Nanobody variants against the bacterial Clp protease adaptor ClpS

The surface of ClpS covered by this nanobody ran from a helix, through a short loop, to a neighbouring strand, and mixed hydrophobic side chains with charged ones. All structures and binding outcomes described here were computed predictions, with nothing measured in the lab.

Target sequence: MSTREKTSEDLLVDEKLVSQKEIVLYNDDVNTFDHVIETLIYACEHTPEQAEQCSLIVHYNGKCTVKTGPYNDLKPRCTMLLDAGLNAEII

Starting nanobody sequence: EVQLVESGGGLVQPGGSLRLSCAASGFSFKYHAMSWVRQAPGKGLEWIGRIFRRGSTDYNPSLKSLVTISRDNSKNTLYLQMNSLRAEDTATYYCAREVPGSTPGGPGGGEMDYWGQGTTVTVSS

The two are predicted to dock like this:
Amino acid sequence: MSTREKTSEDLLVDEKLVSQKEIVLYNDDVNTFDHVIETLIYACEHTPEQAEQCSLIVHYNGKCTVKTGPYNDLKPRCTMLLDAGLNAEII
Amino acid sequence: EVQLVESGGGLVQPGGSLRLSCAASGFSFKYHAMSWVRQAPGKGLEWIGRIFRRGSTDYNPSLKSLVTISRDNSKNTLYLQMNSLRAEDTATYYCAREVPGSTPGGPGGGEMDYWGQGTTVTVSS
Repeated sequence: MSTREKTSEDLLVDEKLVSQKEIVLYNDDVNTFDHVIETLIYACEHTPEQAEQCSLIVHYNGKCTVKTGPYNDLKPRCTMLLDAGLNAEII
Repeated sequence: EVQLVESGGGLVQPGGSLRLSCAASGFSFKYHAMSWVRQAPGKGLEWIGRIFRRGSTDYNPSLKSLVTISRDNSKNTLYLQMNSLRAEDTATYYCAREVPGSTPGGPGGGEMDYWGQGTTVTVSS
């Protein structure tokens, strides 16, 4: 089990300090640049410029890290990307 | 809307084999890890195994010799092959979608956000 239901005592130094995760967005053949950009702004709180840059990196390099942070922050964001049909995962 | 529909359950004799299917719709099936879970009458949920988006699998060690999980992403279908069935394998079998990033690298169920209605397997003479 990688996730845990923890109390406030666990917040001191545990998962938030040592467990840095990443959301990686992978290229796909289906989604338009505009859809990817809009979803990144919404899900990852990118500026429009950041979302456009990430979309181009995904297109030309095959993948891009779009957000980093503790798992609890990334879980809802990655879910939003997946619900939008994008090829995303947490690593 | 996310839907998971299991099928293929029924009556089977001890020692028999059965393949269950789970039809997925309403989401990008190929990007999600999926699990099978069962519940024997009057008992709690027992995790059977999972298959990752890229096809690798993790199994409950106590069931590993009995089951094989596979997926066909082109048909949005998850499968559970069961062999050498025993009376204790009588249960309702559910497929479930695992929450992104909750899946451990090894035995043990992750967090599940969507479940099918289940299909019942009865192993009896």

Residues were numbered sequentially along each chain, without an antibody numbering scheme. Each mutant was made from the best design so far, called the incumbent, and compared with it.

1. H to Y at position 32 replaced a CDR1 histidine that rested against L82 on the target helix. The substitution yielded a looser predicted binder, and the starting design remained the incumbent. The mutant could not be placed reliably on the target, so its contacts were unknown. The larger tyrosine ring may have fitted poorly beside the helix.

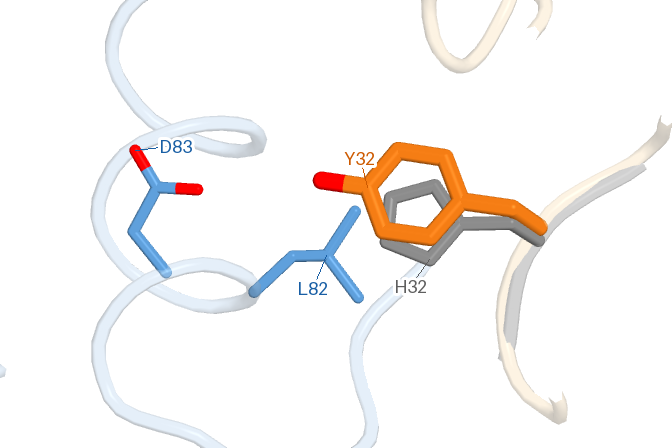
H to Y at position 32, with the old side chain in gray, the new one in orange, and target L82 and D83 in blue. In every panel, a dashed line is a polar contact in that particular model; the text follows the consensus of the predictions, so the two can differ.

2. Y to L at position 31 changed the CDR1 tyrosine that lay across target L82, L86 and N87. This mutant's predicted binding underperformed the incumbent's. No dependable pose emerged. Leucine is hydrophobic but branched, and it probably could not cover this patch as a flat ring did.

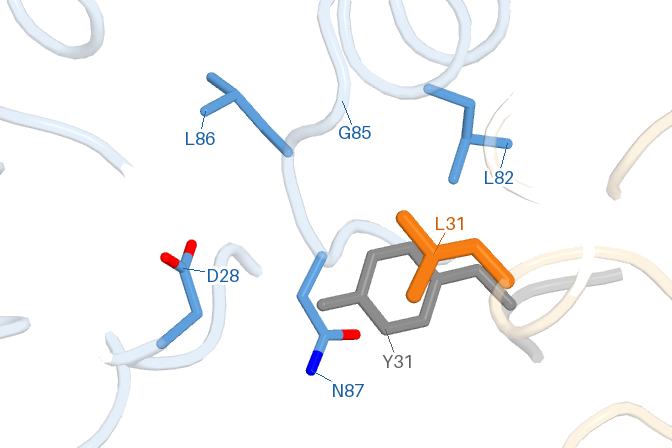
Y to L at position 31, with target D28, L82, G85, L86 and N87.

3. R to Y at position 53 replaced a CDR2 arginine that hydrogen-bonded to target N87 and the backbone of A88, and formed a salt bridge with E89. According to the prediction, the substitution made the binder far worse at holding the target. Its placement was uncertain, but a neutral ring presumably could not supply arginine's charge and several hydrogen-bond donors.

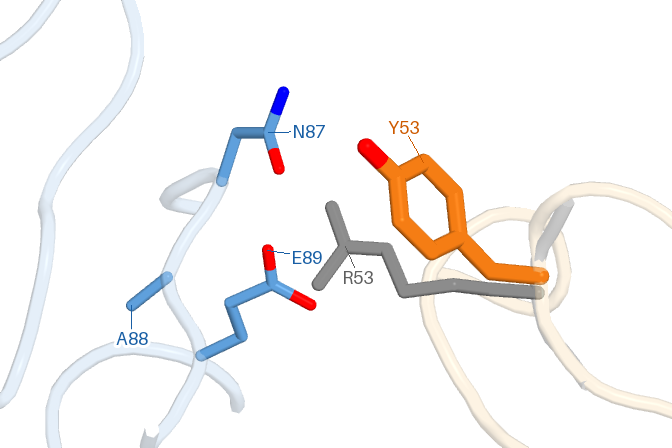
R to Y at position 53, laid onto the incumbent's pose, with target N87, A88 and E89.

4. V to I at position 99 enlarged a CDR3 residue that sat against target K75. The substitution pushed predicted binding sharply downward. There was no trustworthy complex to inspect, although so large a penalty for one added carbon suggested that space beside the helix was tight.

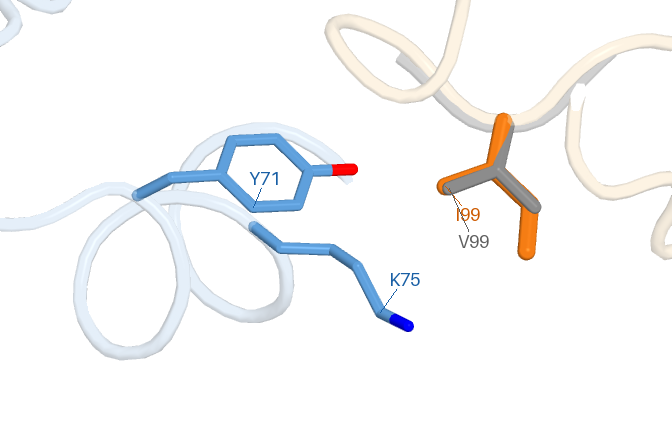
V to I at position 99, laid onto the incumbent's pose, with target Y71 and K75.

5. R to N at position 53 put a short amide in place of the arginine that reached target N87, A88 and E89. This yielded a much looser predicted binder. The model settled on no reliable arrangement. Asparagine can form hydrogen bonds, so the likely shortfalls were reach and positive charge.

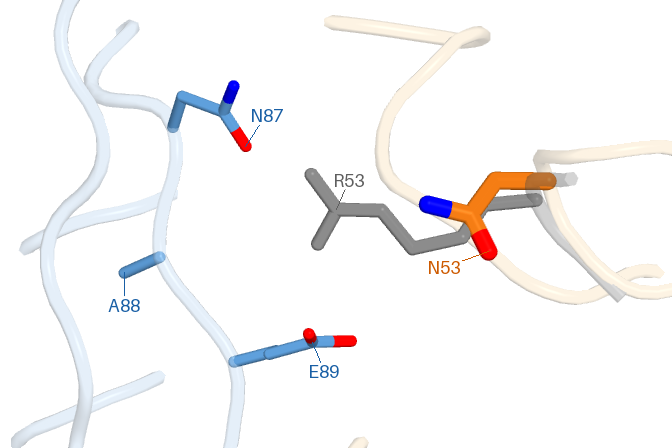
R to N at position 53, laid onto the incumbent's pose, with target N87, A88 and E89.

6. Y to D at position 31 exchanged the ring covering target L82, L86 and N87 for a small acid. The mutant's computed binding fell far short of the incumbent's. Its contacts could not be assigned. Aspartate offered little nonpolar surface, and burying its charge beside leucines would probably have been costly.

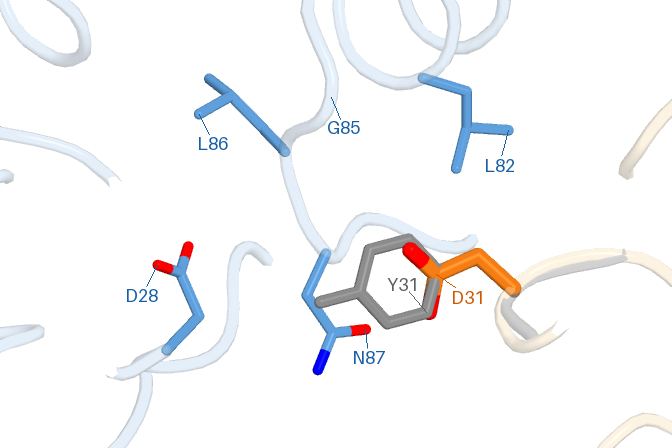
Y to D at position 31, laid onto the incumbent's pose, with target D28, L82, G85, L86 and N87.

7. R to H at position 53 swapped the arginine bonded to target N87, A88 and E89 for an imidazole. The prediction made this binder much worse at holding ClpS. It gave no credible pose. Histidine is shorter than arginine and mostly uncharged at neutral pH, which again pointed to a need for a long cation here.

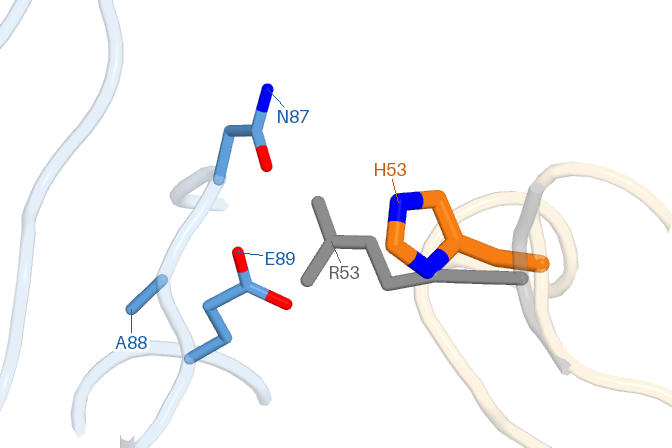
R to H at position 53, laid onto the incumbent's pose, with target N87, A88 and E89.

8. R to I at position 54 removed the other CDR2 arginine, which also formed a salt bridge with target E89. This drove modelled binding steeply downward. The mutant's position on the target was unresolved. Isoleucine cannot pair with glutamate, and the charge of binder R53 alone was apparently insufficient.

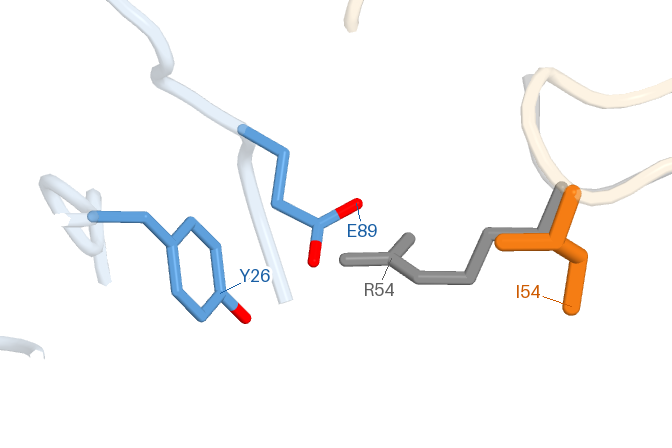
R to I at position 54, laid onto the incumbent's pose, with target Y26 and E89.

9. P to F at position 104 altered a CDR3 proline that only grazed target M1 and S2. The substitution yielded a far looser predicted binder, leaving the starting design as the incumbent. No reliable complex was obtained, and the faint original contacts did not explain the loss. Proline may have helped set the shape of this glycine-rich loop.

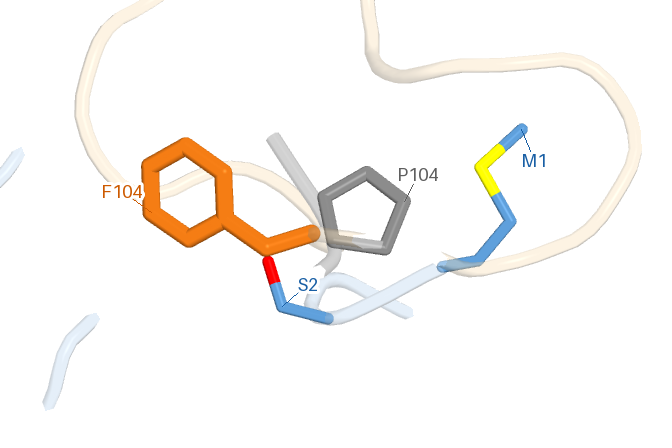
P to F at position 104, laid onto the incumbent's pose, with target M1 and S2.

10. V to A at position 99 shortened the CDR3 side chain lying against target K75. This mutant's predicted binding far outperformed the incumbent's, and the substitution was carried forward. A99 still touched K75, but the pose shifted: binder R97 gained a salt bridge with target D83, and binder P100 came against target I90. Together with the isoleucine result, this suggested that less bulk let CDR3 settle more favorably on the helix.

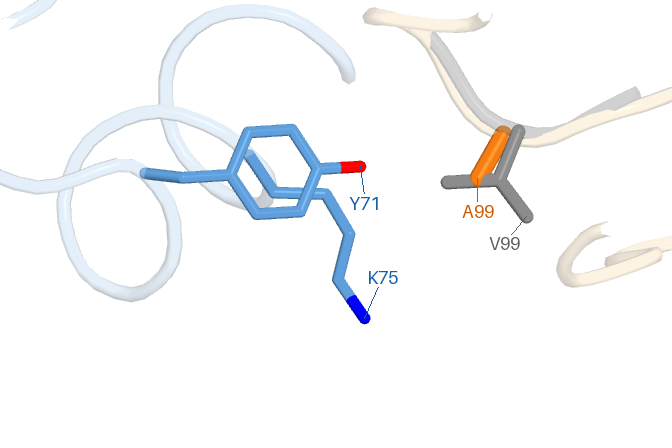
V to A at position 99, with target Y71 and K75.

11. F to D at position 52 changed a CDR2 residue that had no consistent contact with the target. According to the prediction, the binder became better at holding ClpS, and this mutant, carrying D52 and A99, became the incumbent. D52 made no lasting contact either. Binder R53 now packed against target E89, while binder P100 lost its contact with target I90. The benefit seemed indirect, perhaps through positioning of the adjacent arginine, but the contacts did not establish a cause.

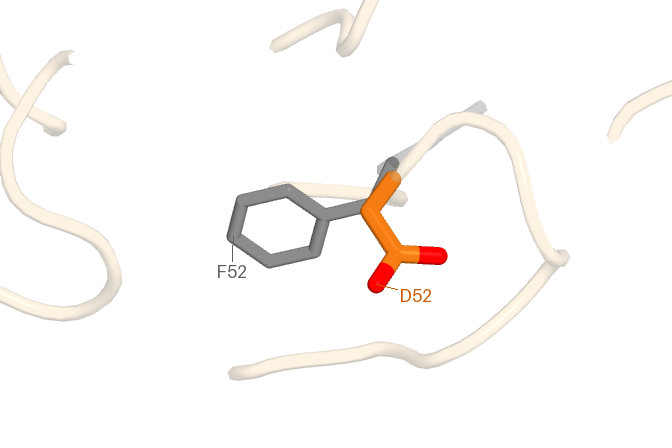
F to D at position 52, with no target residue close enough to be drawn.

12. G to P at position 101 replaced a CDR3 glycine that brushed target Y71 and I90. Basically, this pushed predicted binding a long way downward. P101 only grazed I90, and packing was lost between binder R53 and target E89 and between binder E111 and target K75. Proline's restricted backbone may have distorted the loop enough to disturb both ends of the interface.

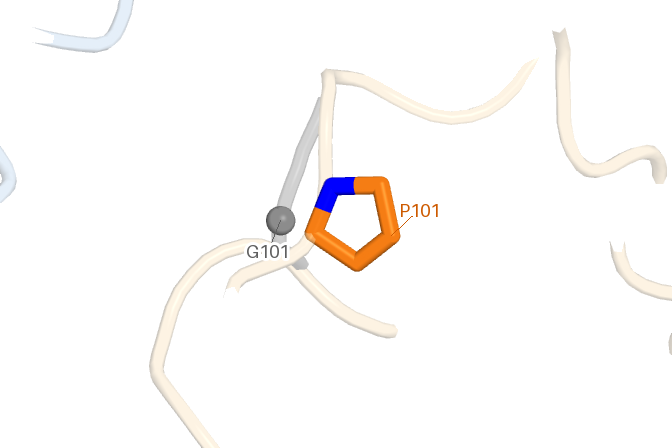
G to P at position 101, with the incumbent laid onto the mutant's pose and no target residue near enough to be drawn.

13. Y to G at position 31 removed the side chain that covered target L82, L86 and N87. The result was a much looser predicted binder. G31 scarcely reached L82, and the pose shifted. Binder S28 and H32 picked up contacts with target D83, and binder R53 packed against target N87, but both CDR2 arginines lost their salt bridges to target E89. The ring thus appeared to help hold CDR2 in register with the strand.

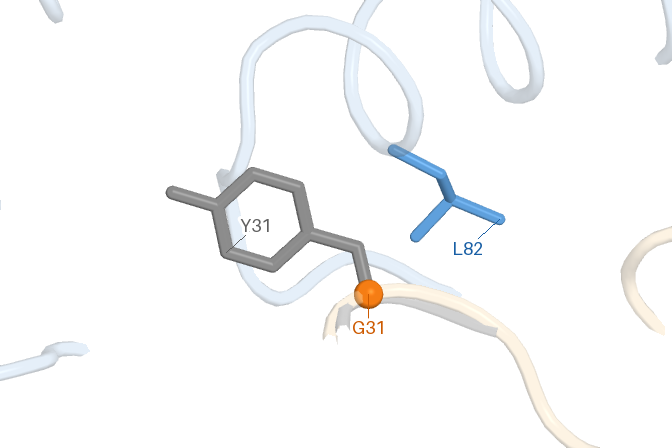
Y to G at position 31, with the incumbent laid onto the mutant's pose and target L82 drawn.

14. Y to F at position 31 took the hydroxyl off the ring resting on target L82, L86 and N87. The mutant's predicted binding roughly paralleled that of the incumbent, which was retained with Y31. F31 touched the same target residues, although binder E111 no longer packed against target K75. The aromatic ring therefore seemed to matter much more than its hydroxyl.

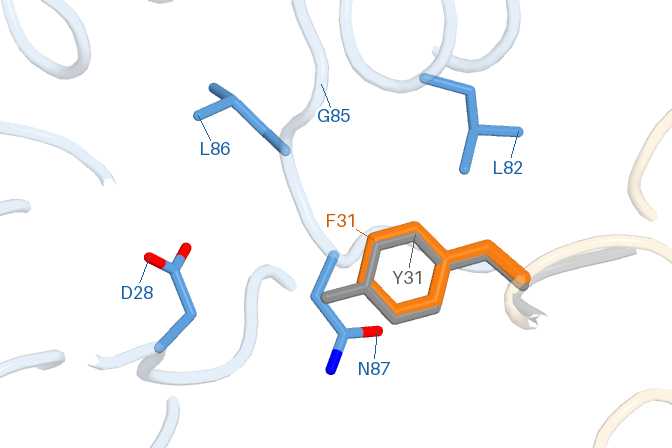
Y to F at position 31, with target D28, L82, G85, L86 and N87.

15. R to S at position 97 shortened a CDR3 arginine that, in the incumbent, made only glancing contact with target D83. In the prediction, this left the binder far worse at holding the target. S97 had no stable target contact. Binder D113 gained a salt bridge with target K75, while binder E111 lost its packing there. These changes did not readily explain so large a drop. The arginine may have attracted D83 electrostatically or supported the base of CDR3.

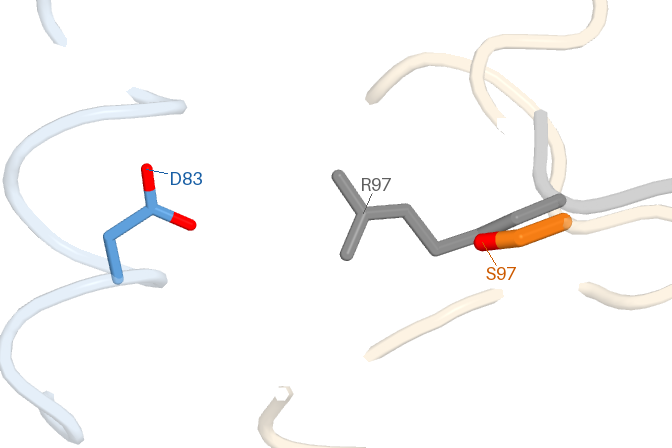
R to S at position 97, with target D83.

16. Y to T at position 31 put a small polar side chain where the ring met target L82, L86 and N87. This sent computed binding sharply downward, and the incumbent stayed. T31 hydrogen-bonded to the backbone of target L82 and lay against L82 and G85. Binder H32, R53 and P100 gained contacts with target D83, N87 and I90, respectively. However, R53 lost its hydrogen bond to the target A88 backbone, along with its packing and salt bridge at E89. The new contacts apparently could not make up for losing the ring and this hold on the strand.

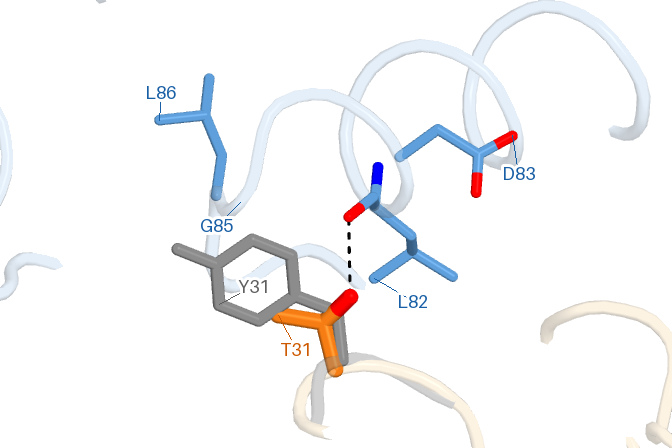
Y to T at position 31, with the incumbent laid onto the mutant's pose and target L82, D83, G85 and L86 drawn.

The best design overall was mutant 11, which combined V to A at position 99 with F to D at position 52. Its predicted binding was far better than the starting design's, and its interface was modelled with moderate confidence.

Final nanobody sequence: EVQLVESGGGLVQPGGSLRLSCAASGFSFKYHAMSWVRQAPGKGLEWIGRIDRRGSTDYNPSLKSLVTISRDNSKNTLYLQMNSLRAEDTATYYCAREAPGSTPGGPGGGEMDYWGQGTTVTVSS

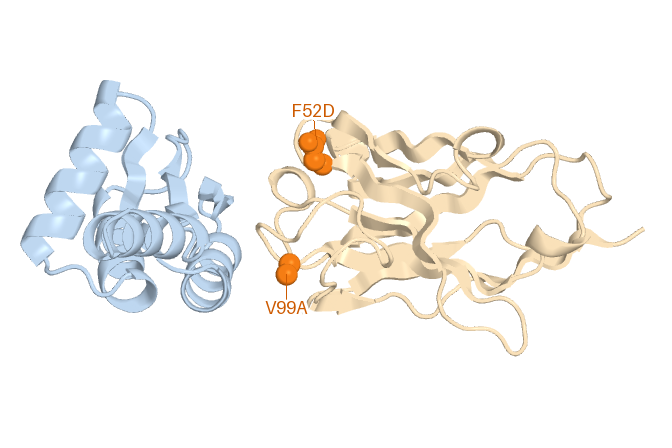
The whole final complex, with the target in pale blue, the binder in pale orange, and the side chains that differ from the start as orange spheres.

The predictions favored a binder that held the ClpS helix and strand together. In CDR1, that meant an aromatic ring at position 31, either Y or F, over target L82, L86 and N87, with H preferred to Y at position 32. In CDR2, it meant arginines at 53 and 54 paired with target E89, with R53 also hydrogen-bonding to target N87 and A88, and D preferred to F at position 52. In CDR3, a small alanine at 99 suited the space beside target K75. Binder P100 lay along the helix and hydrogen-bonded through its backbone to target Y71, and binder E111 paired with target K75, though neither position was varied.

The predictions disfavored a non-aromatic residue at binder position 31, added bulk at 99, and replacement of the arginines at 53, 54 or 97. They also penalized proline at 101 and phenylalanine at 104, so light contact with the target did not mean that a CDR3 position was free to change.